Nanobody design against a Bartonella DUF192 protein

The target was a DUF192 domain-containing protein from an unclassified Bartonella: MKTIFAAIVSFLMLSTNAMAQEAMRIPVDSAPISFLTASGAHNYSVEVAQKPQELEAGLMFRKDLPHDRAMLFVFAIQRDVMMWMKNTPLPLDMVFVDNNGKVVSLAYNTTPESTILISSGFPTRYVVELNAGEIDKMNLKQGDCVVHPAIAVKCVR

The starting nanobody, numbered sequentially along its chain: QVQLVESGGGLVQPGGSLRLSCAASGFTFSDTLVAWFRQAPGKEREGVSWLIVSYGTATYVDSVKDRFTISRHNANNTVYLQMNMLKPEDTAIYYCAAMEIYDGHAYPITYSYWGQGTQVTVSS

Co-folded model of the target and the binder:
């Protein structure tokens, strides 16, 4: 009788893993995120991920993202950052940002569900994820500014 | 006490092959990112290849793609770097590094463990 209880617990853990594939939703922040480019400012509504579990979740399992929505990842210290697309069905653009709010690296049109690592290659404090194609739409370049209250230094062009 | 120990380096002629080993003690490669780095004289250390052990997913820099293969041998807690068609520009000290990974989307890269390095010299 008690052994049946242990087997049920093991089966439920497998079932909860399958049901735990729900996308994280962070309330949209009251401030937009702005990209300051040669062609001007481009604004997106933003979900801000700061807590470790939010950084872990990111856009995993997310099947919808408005074209004017971003996710801002805020890391505690500046260092190389790893991203991957495992459990991430949306193709994304990734913007890697240093302590000063400057773009240091860009990744375009990431492959959904890929387990290939996407390294920033440069010291990074923040990452911004967008729908694939948004970097091109903004004509965003390395050295451009990213501005939001969660980015401690206000970058100016 | 965790240690990574590289072996298999040496002198080889251009076009030759070497297989480097990274053996772990004090922990088991499981939910682990294992990386090979190299540092040539007068240059900064650079990443060469990465293996996500649990998924078997390998990544390479372009300069070694199709010549190098990273792999794991389950029975002996060892990761290998098979290096074929070696060139003089592959000459470097090769380092193994490892960090714990979890099934997450984003995290800072911090290799918790590094080996002492093994010299690879490619010269005619």

All structures and outcomes here were computed, and none was measured by experiment.

1. The first design combined Y55K in the binder's CDR2 with G104N and I109S in CDR3. Y55 had touched target W84 and hydrogen-bonded to K86, while G104's backbone bonded to W84. I109 had paired backbones with target D80 and lain against D80, V81 and M82. This variant was predicted to bind worse than the start, which remained the running best. No reliable pose emerged. Placing a lysine near target K86 may have caused repulsion, but no change was isolated.

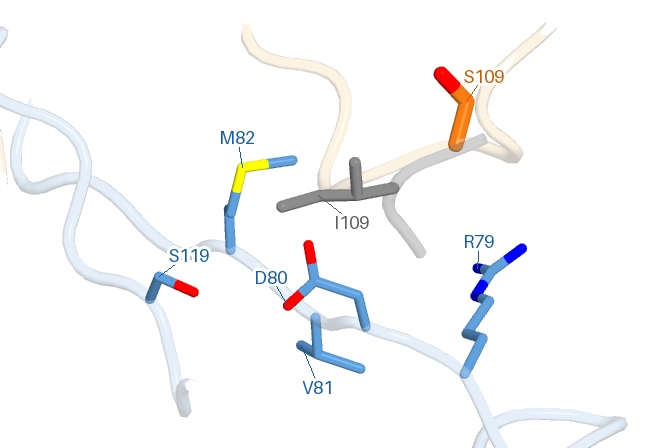
I109S is shown near target D80, V81 and M82, with the old side chain gray, the new one orange and target residues blue. Only one of the repeated predictions is pictured each time, with dashes for its possible hydrogen bonds; the text follows the consensus of the predictions, so the two can differ.

2. Next came Y55T and D103N. Both original residues had contacted target K86, Y55 through a hydrogen bond and D103 through a salt bridge. Modeling suggested that the binder lost affinity, so the start was kept. The binder could not be placed with confidence. Shortening one partner of K86 and neutralizing the other plausibly loosened the hold on that loop.

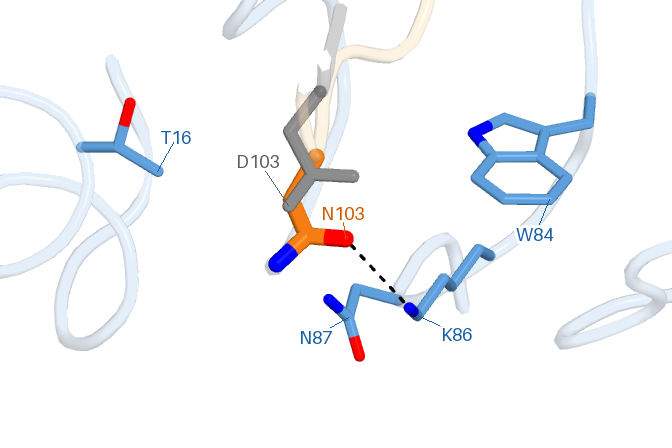
D103N is shown with target W84, K86 and N87.

3. This design made three CDR3 changes, H105K, Y107F and I109L. H105 had sat among target G58, M60, F73, T88 and E129, hydrogen-bonding to the last two and pairing backbones with E56 and W84. Y107 had lain along target M82, and I109 along D80 to M82. Afterward, the predicted affinity was higher, and all three changes entered the running best. K105 kept the backbone bonds and formed a salt bridge with E129. F107 added contacts with W84 and L117, while L109 kept its backbone bond to D80. Charge pairing and extra nonpolar contact were both plausible contributors.

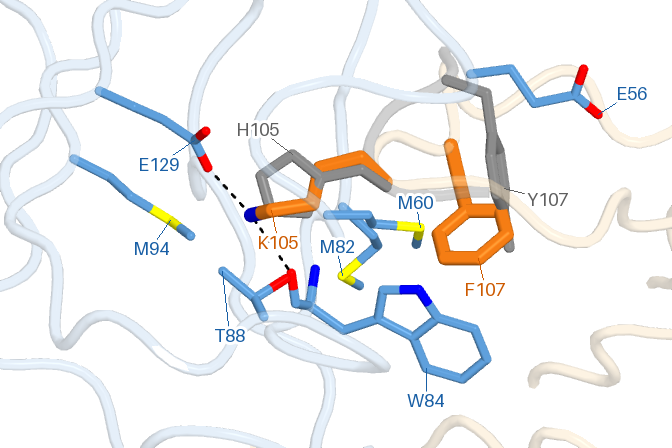
H105K and Y107F are shown with target E56, M60, M82, W84 and E129.

4. Here the changes were T57L and K105W. In CDR2, T57 had hydrogen-bonded to target T115 and touched I116, while K105 had bridged to E129. Per the model, the pair probably impaired recognition severely, and it was dropped. There was no dependable pose to inspect. Leucine lacks threonine's hydroxyl, and tryptophan is bulky and uncharged, so polar bonds were probably lost at both sites.

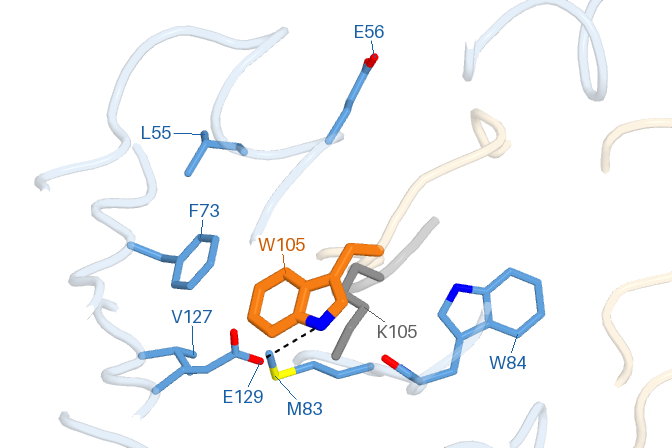
K105W is shown among target E56, F73, W84 and E129.

5. We then had K105I with F107V. Besides its salt bridge, K105 had paired backbones with target E56 and W84, and F107 had rested against M82, W84 and L117. With these changes, the modeled complex was much weaker, and the running best stood. The binder's position was uncertain. Isoleucine could not have balanced the charge of E129, and valine offered less surface than the aromatic ring, so either could have mattered.

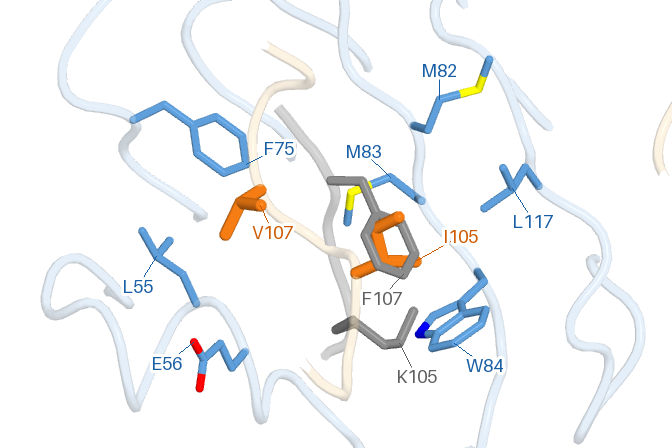
K105I and F107V are shown with target E56, M82, W84 and L117.

6. This design carried I52V, Y55D and T110D. I52 had touched target W84 and L117, Y55 had spanned W84 and K86, and T110 had hydrogen-bonded to R79. Compared with the running best, the combination was predicted to reduce affinity and was set aside. V52 kept both contacts, D110 formed a salt bridge with R79, and binder I101 reached W84. D55, however, lost both of the tyrosine's partners and bonded to T115 instead. The missing ring seemed the likeliest cost.

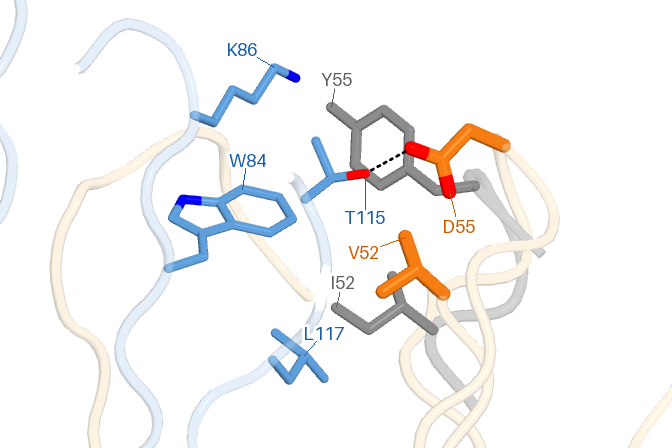
I52V and Y55D are shown with target W84, K86, T115 and L117.

7. The next pair was D103W and K105L. D103 had formed a salt bridge with target K86, and K105 another with E129. For this variant, the predicted binding was far worse, and neither change was kept. No convincing arrangement of the complex was found. Removing both charge pairs was a likely cause. Tryptophan, isoleucine and leucine had now each appeared at binder position 105 with large predicted losses, though always alongside another change.

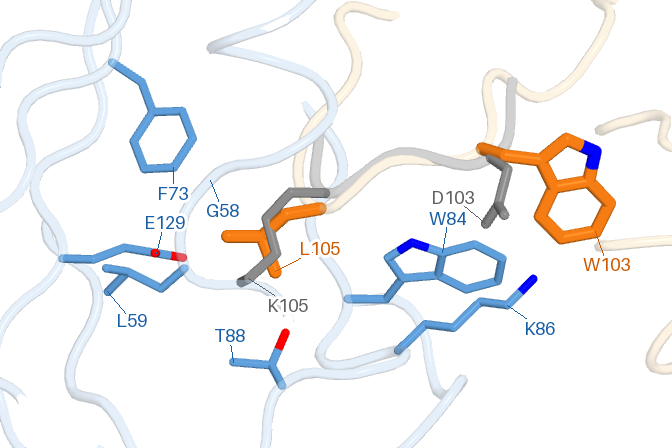
D103W and K105L are shown with target F73, W84, K86 and E129.

8. G104M came with L109K. G104 had offered a backbone bond to target W84, while L109 had paired backbones with D80 and touched M82. Modeling suggested a loss of affinity, leaving the running best unchanged. M104 kept its bond and reached E56, to which binder Y102 now hydrogen-bonded. K109 lost the pairing with D80 and only grazed R79, and binder P108 lost contact with R79. A lysine beside that arginine may have pushed this end of CDR3 away.

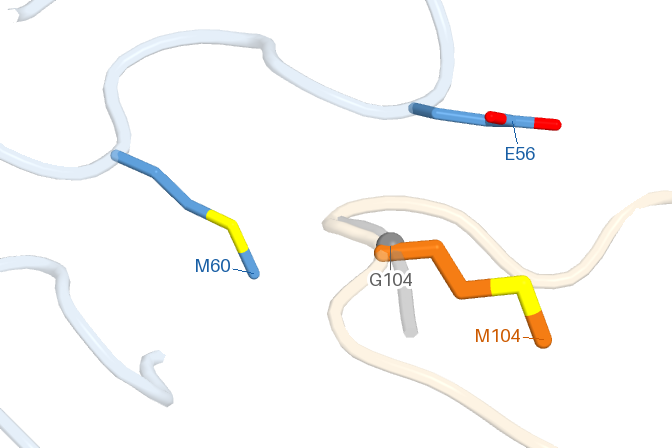
G104M is shown beside target E56 and M60.

9. This design changed two neighbors, with F107P and P108K. F107 had paired backbones with M82 in a target strand, and P108 had nestled against F75 and R79. Per the model, recognition was probably badly impaired, so both were discarded. The pose could not be settled. Proline has no backbone NH to donate and probably disrupted the strand pairing, while lysine may have been repelled by R79.

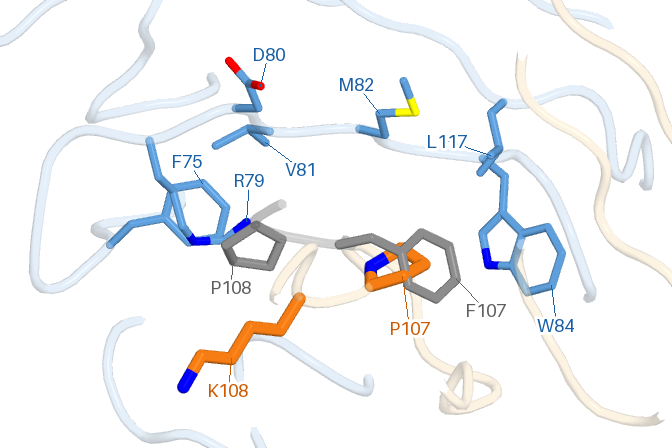
F107P and P108K are shown with target F75, R79, M82 and W84.

10. Then came T57S and A106V. T57 had bonded to target T115 and touched I116, and A106 had faced F75 and M83. After these changes, the computed affinity was higher, and this became the running best. S57 kept the bond to T115's backbone and touched L117. V106 added F73 to its contacts, although K105 lost it. Binder T59 traded a hydrogen bond to L117 for contacts with M82 and L117, and F107 lost L117. Valine may have filled the hydrophobic patch better, but CDR2 had shifted too, so the credit remained unclear.

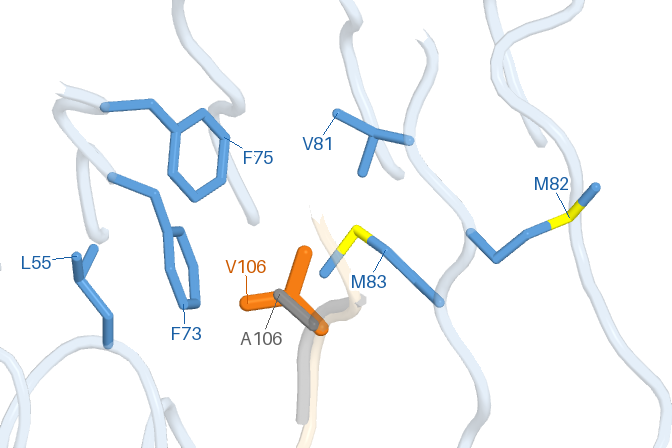
A106V is shown among target F73, F75 and M83.

11. Here we had A58W and Y102S. A58, in CDR2, had no consistent contact with the target, and Y102, in CDR3, had leaned on E56 in a target helix. With both introduced, the modeled complex was tighter, and the design took over as the running best. S102 hydrogen-bonded to E56, S57 gained another bond to T115, and W58 merely brushed L117. The added hydrogen bonds may have helped, while the contacts said little about the tryptophan's role.

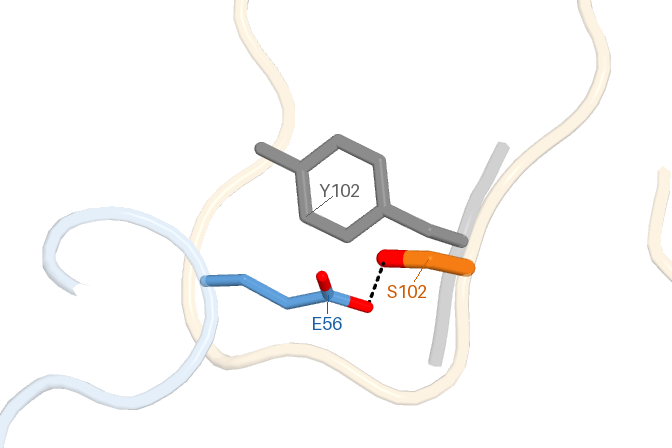
Y102S is shown beside target E56.

12. I52V and T110D returned, this time with Y55 intact. I52 had lain against target W84 and L117, and T110 had bonded to R79. Compared with the running best, the pair was predicted to roughly preserve affinity, and it was not adopted. V52 kept both contacts, and D110 again formed a salt bridge with R79, with no evident net benefit. This pointed to Y55D as the cost in design 6, although the background had since changed.

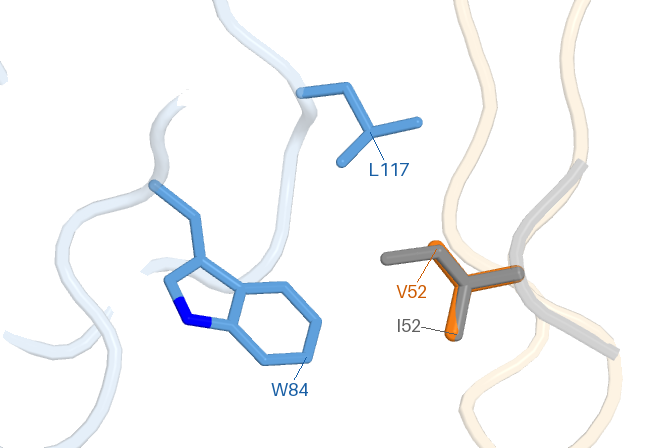
I52V is shown with target W84 and L117.

13. Y55D was now paired with V106I. Y55 had engaged target W84 and K86, and V106 had sat against F75 and M83. The variant was predicted to bind far worse, and the running best held. D55 made only glancing contact with W84 and T115. I106 touched more of the target, adding F73, V81 and V127. Losing the tyrosine probably hurt again, and isoleucine may also have crowded its site.

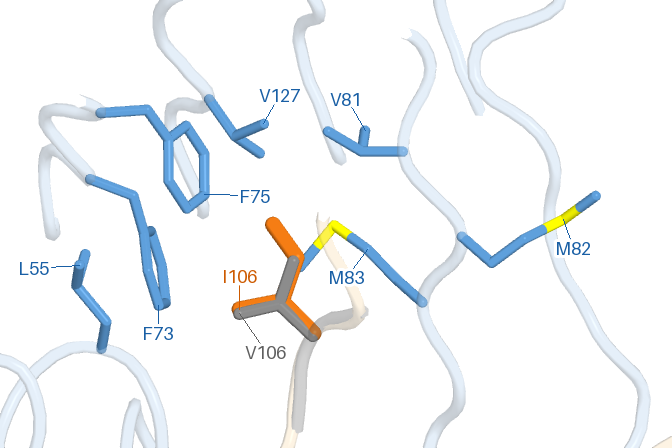
V106I is shown among target F73, F75, V81, M83 and V127.

14. This design combined I52V, S54A and P108W. I52 had contacted target W84 and L117, S54 had no regular partner, and P108 had touched F75 and R79. Modeling suggested that the binder lost affinity, and the changes were left behind. V52 kept its contacts and A54 gained none. W108 reached additionally to L55 and V81, and V106 also met V81, but Y55 lost its bond to K86 and K105 its contact with T88. The large ring may have nudged the binder out of position.

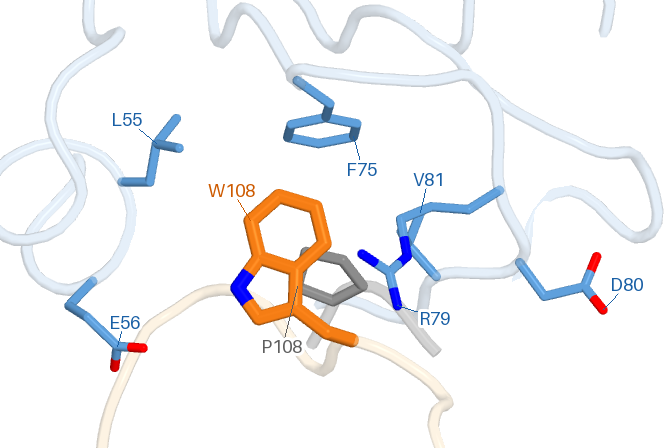
P108W is shown with target L55, F75, R79 and V81.

15. The changes here were W50L and S102H. Binder W50 had rested on target M82, and S102 had hydrogen-bonded to E56. Afterward, the predicted affinity was much lower, and neither change was retained. L50 still touched M82, but H102 scarcely reached E56. Elsewhere, S57 lost a bond to T115, T59 lost L117 and P108 lost R79. These scattered losses suggested poorer seating of both loops, perhaps because the tryptophan had supported them.

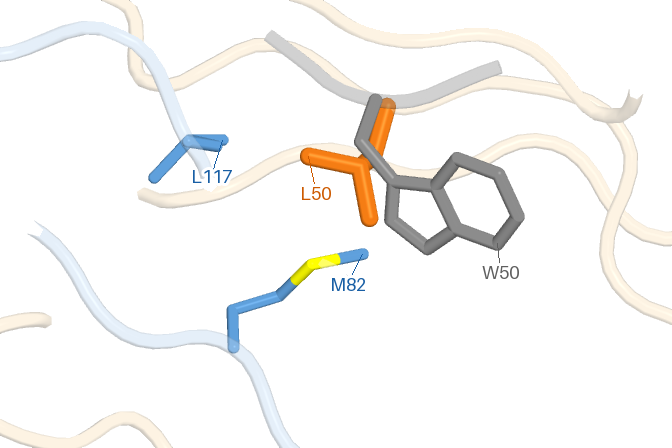
W50L is shown with target M82 and L117.

The best overall was design 11, which carried T57S, A58W, Y102S, H105K, A106V, Y107F and I109L. It was predicted to bind far better than the start, with moderate confidence in the modeled interface.

Its sequence was: QVQLVESGGGLVQPGGSLRLSCAASGFTFSDTLVAWFRQAPGKEREGVSWLIVSYGSWTYVDSVKDRFTISRHNANNTVYLQMNMLKPEDTAIYYCAAMEISDGKVFPLTYSYWGQGTQVTVSS

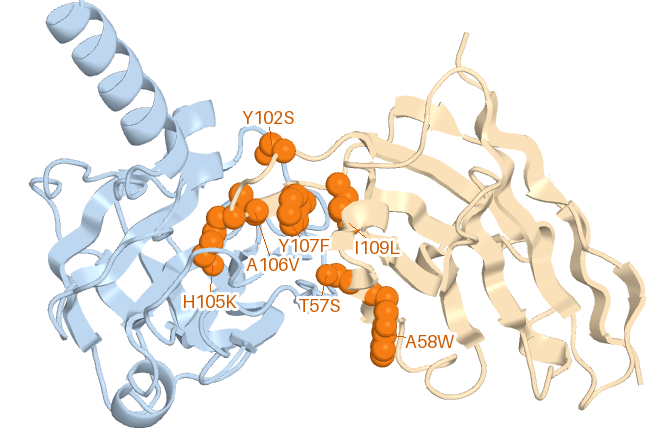
The whole final complex is shown with the target pale blue, the binder pale orange and the side chains that differ from the start as orange spheres.

The predictions favored a CDR3 laid along target D80 to W84, held by backbone bonds from binder positions 104, 105, 107 and 109. Its preferred side chains were a lysine at 105 for target E129, an aspartate at 103 for K86 and a small hydrogen-bonding residue at 102 for E56. Nonpolar residues completed the loop: valine at 106 against F75 and M83, phenylalanine at 107 against M82 and W84, proline at 108 against F75, and leucine at 109 against V81 and M82. In and around CDR2, the predictions favored tyrosine at 55 for W84 and K86, a small hydroxyl side chain at 57 for T115, and tryptophan at 50 for M82. Positions 52 and 110 tolerated valine and aspartate.

The predictions disfavored replacing Y55, putting hydrophobic residues at 105 or proline at 107, placing lysines near target R79, and adding further bulk at 106 or 108. Because every design combined changes, these preferences remained inferences.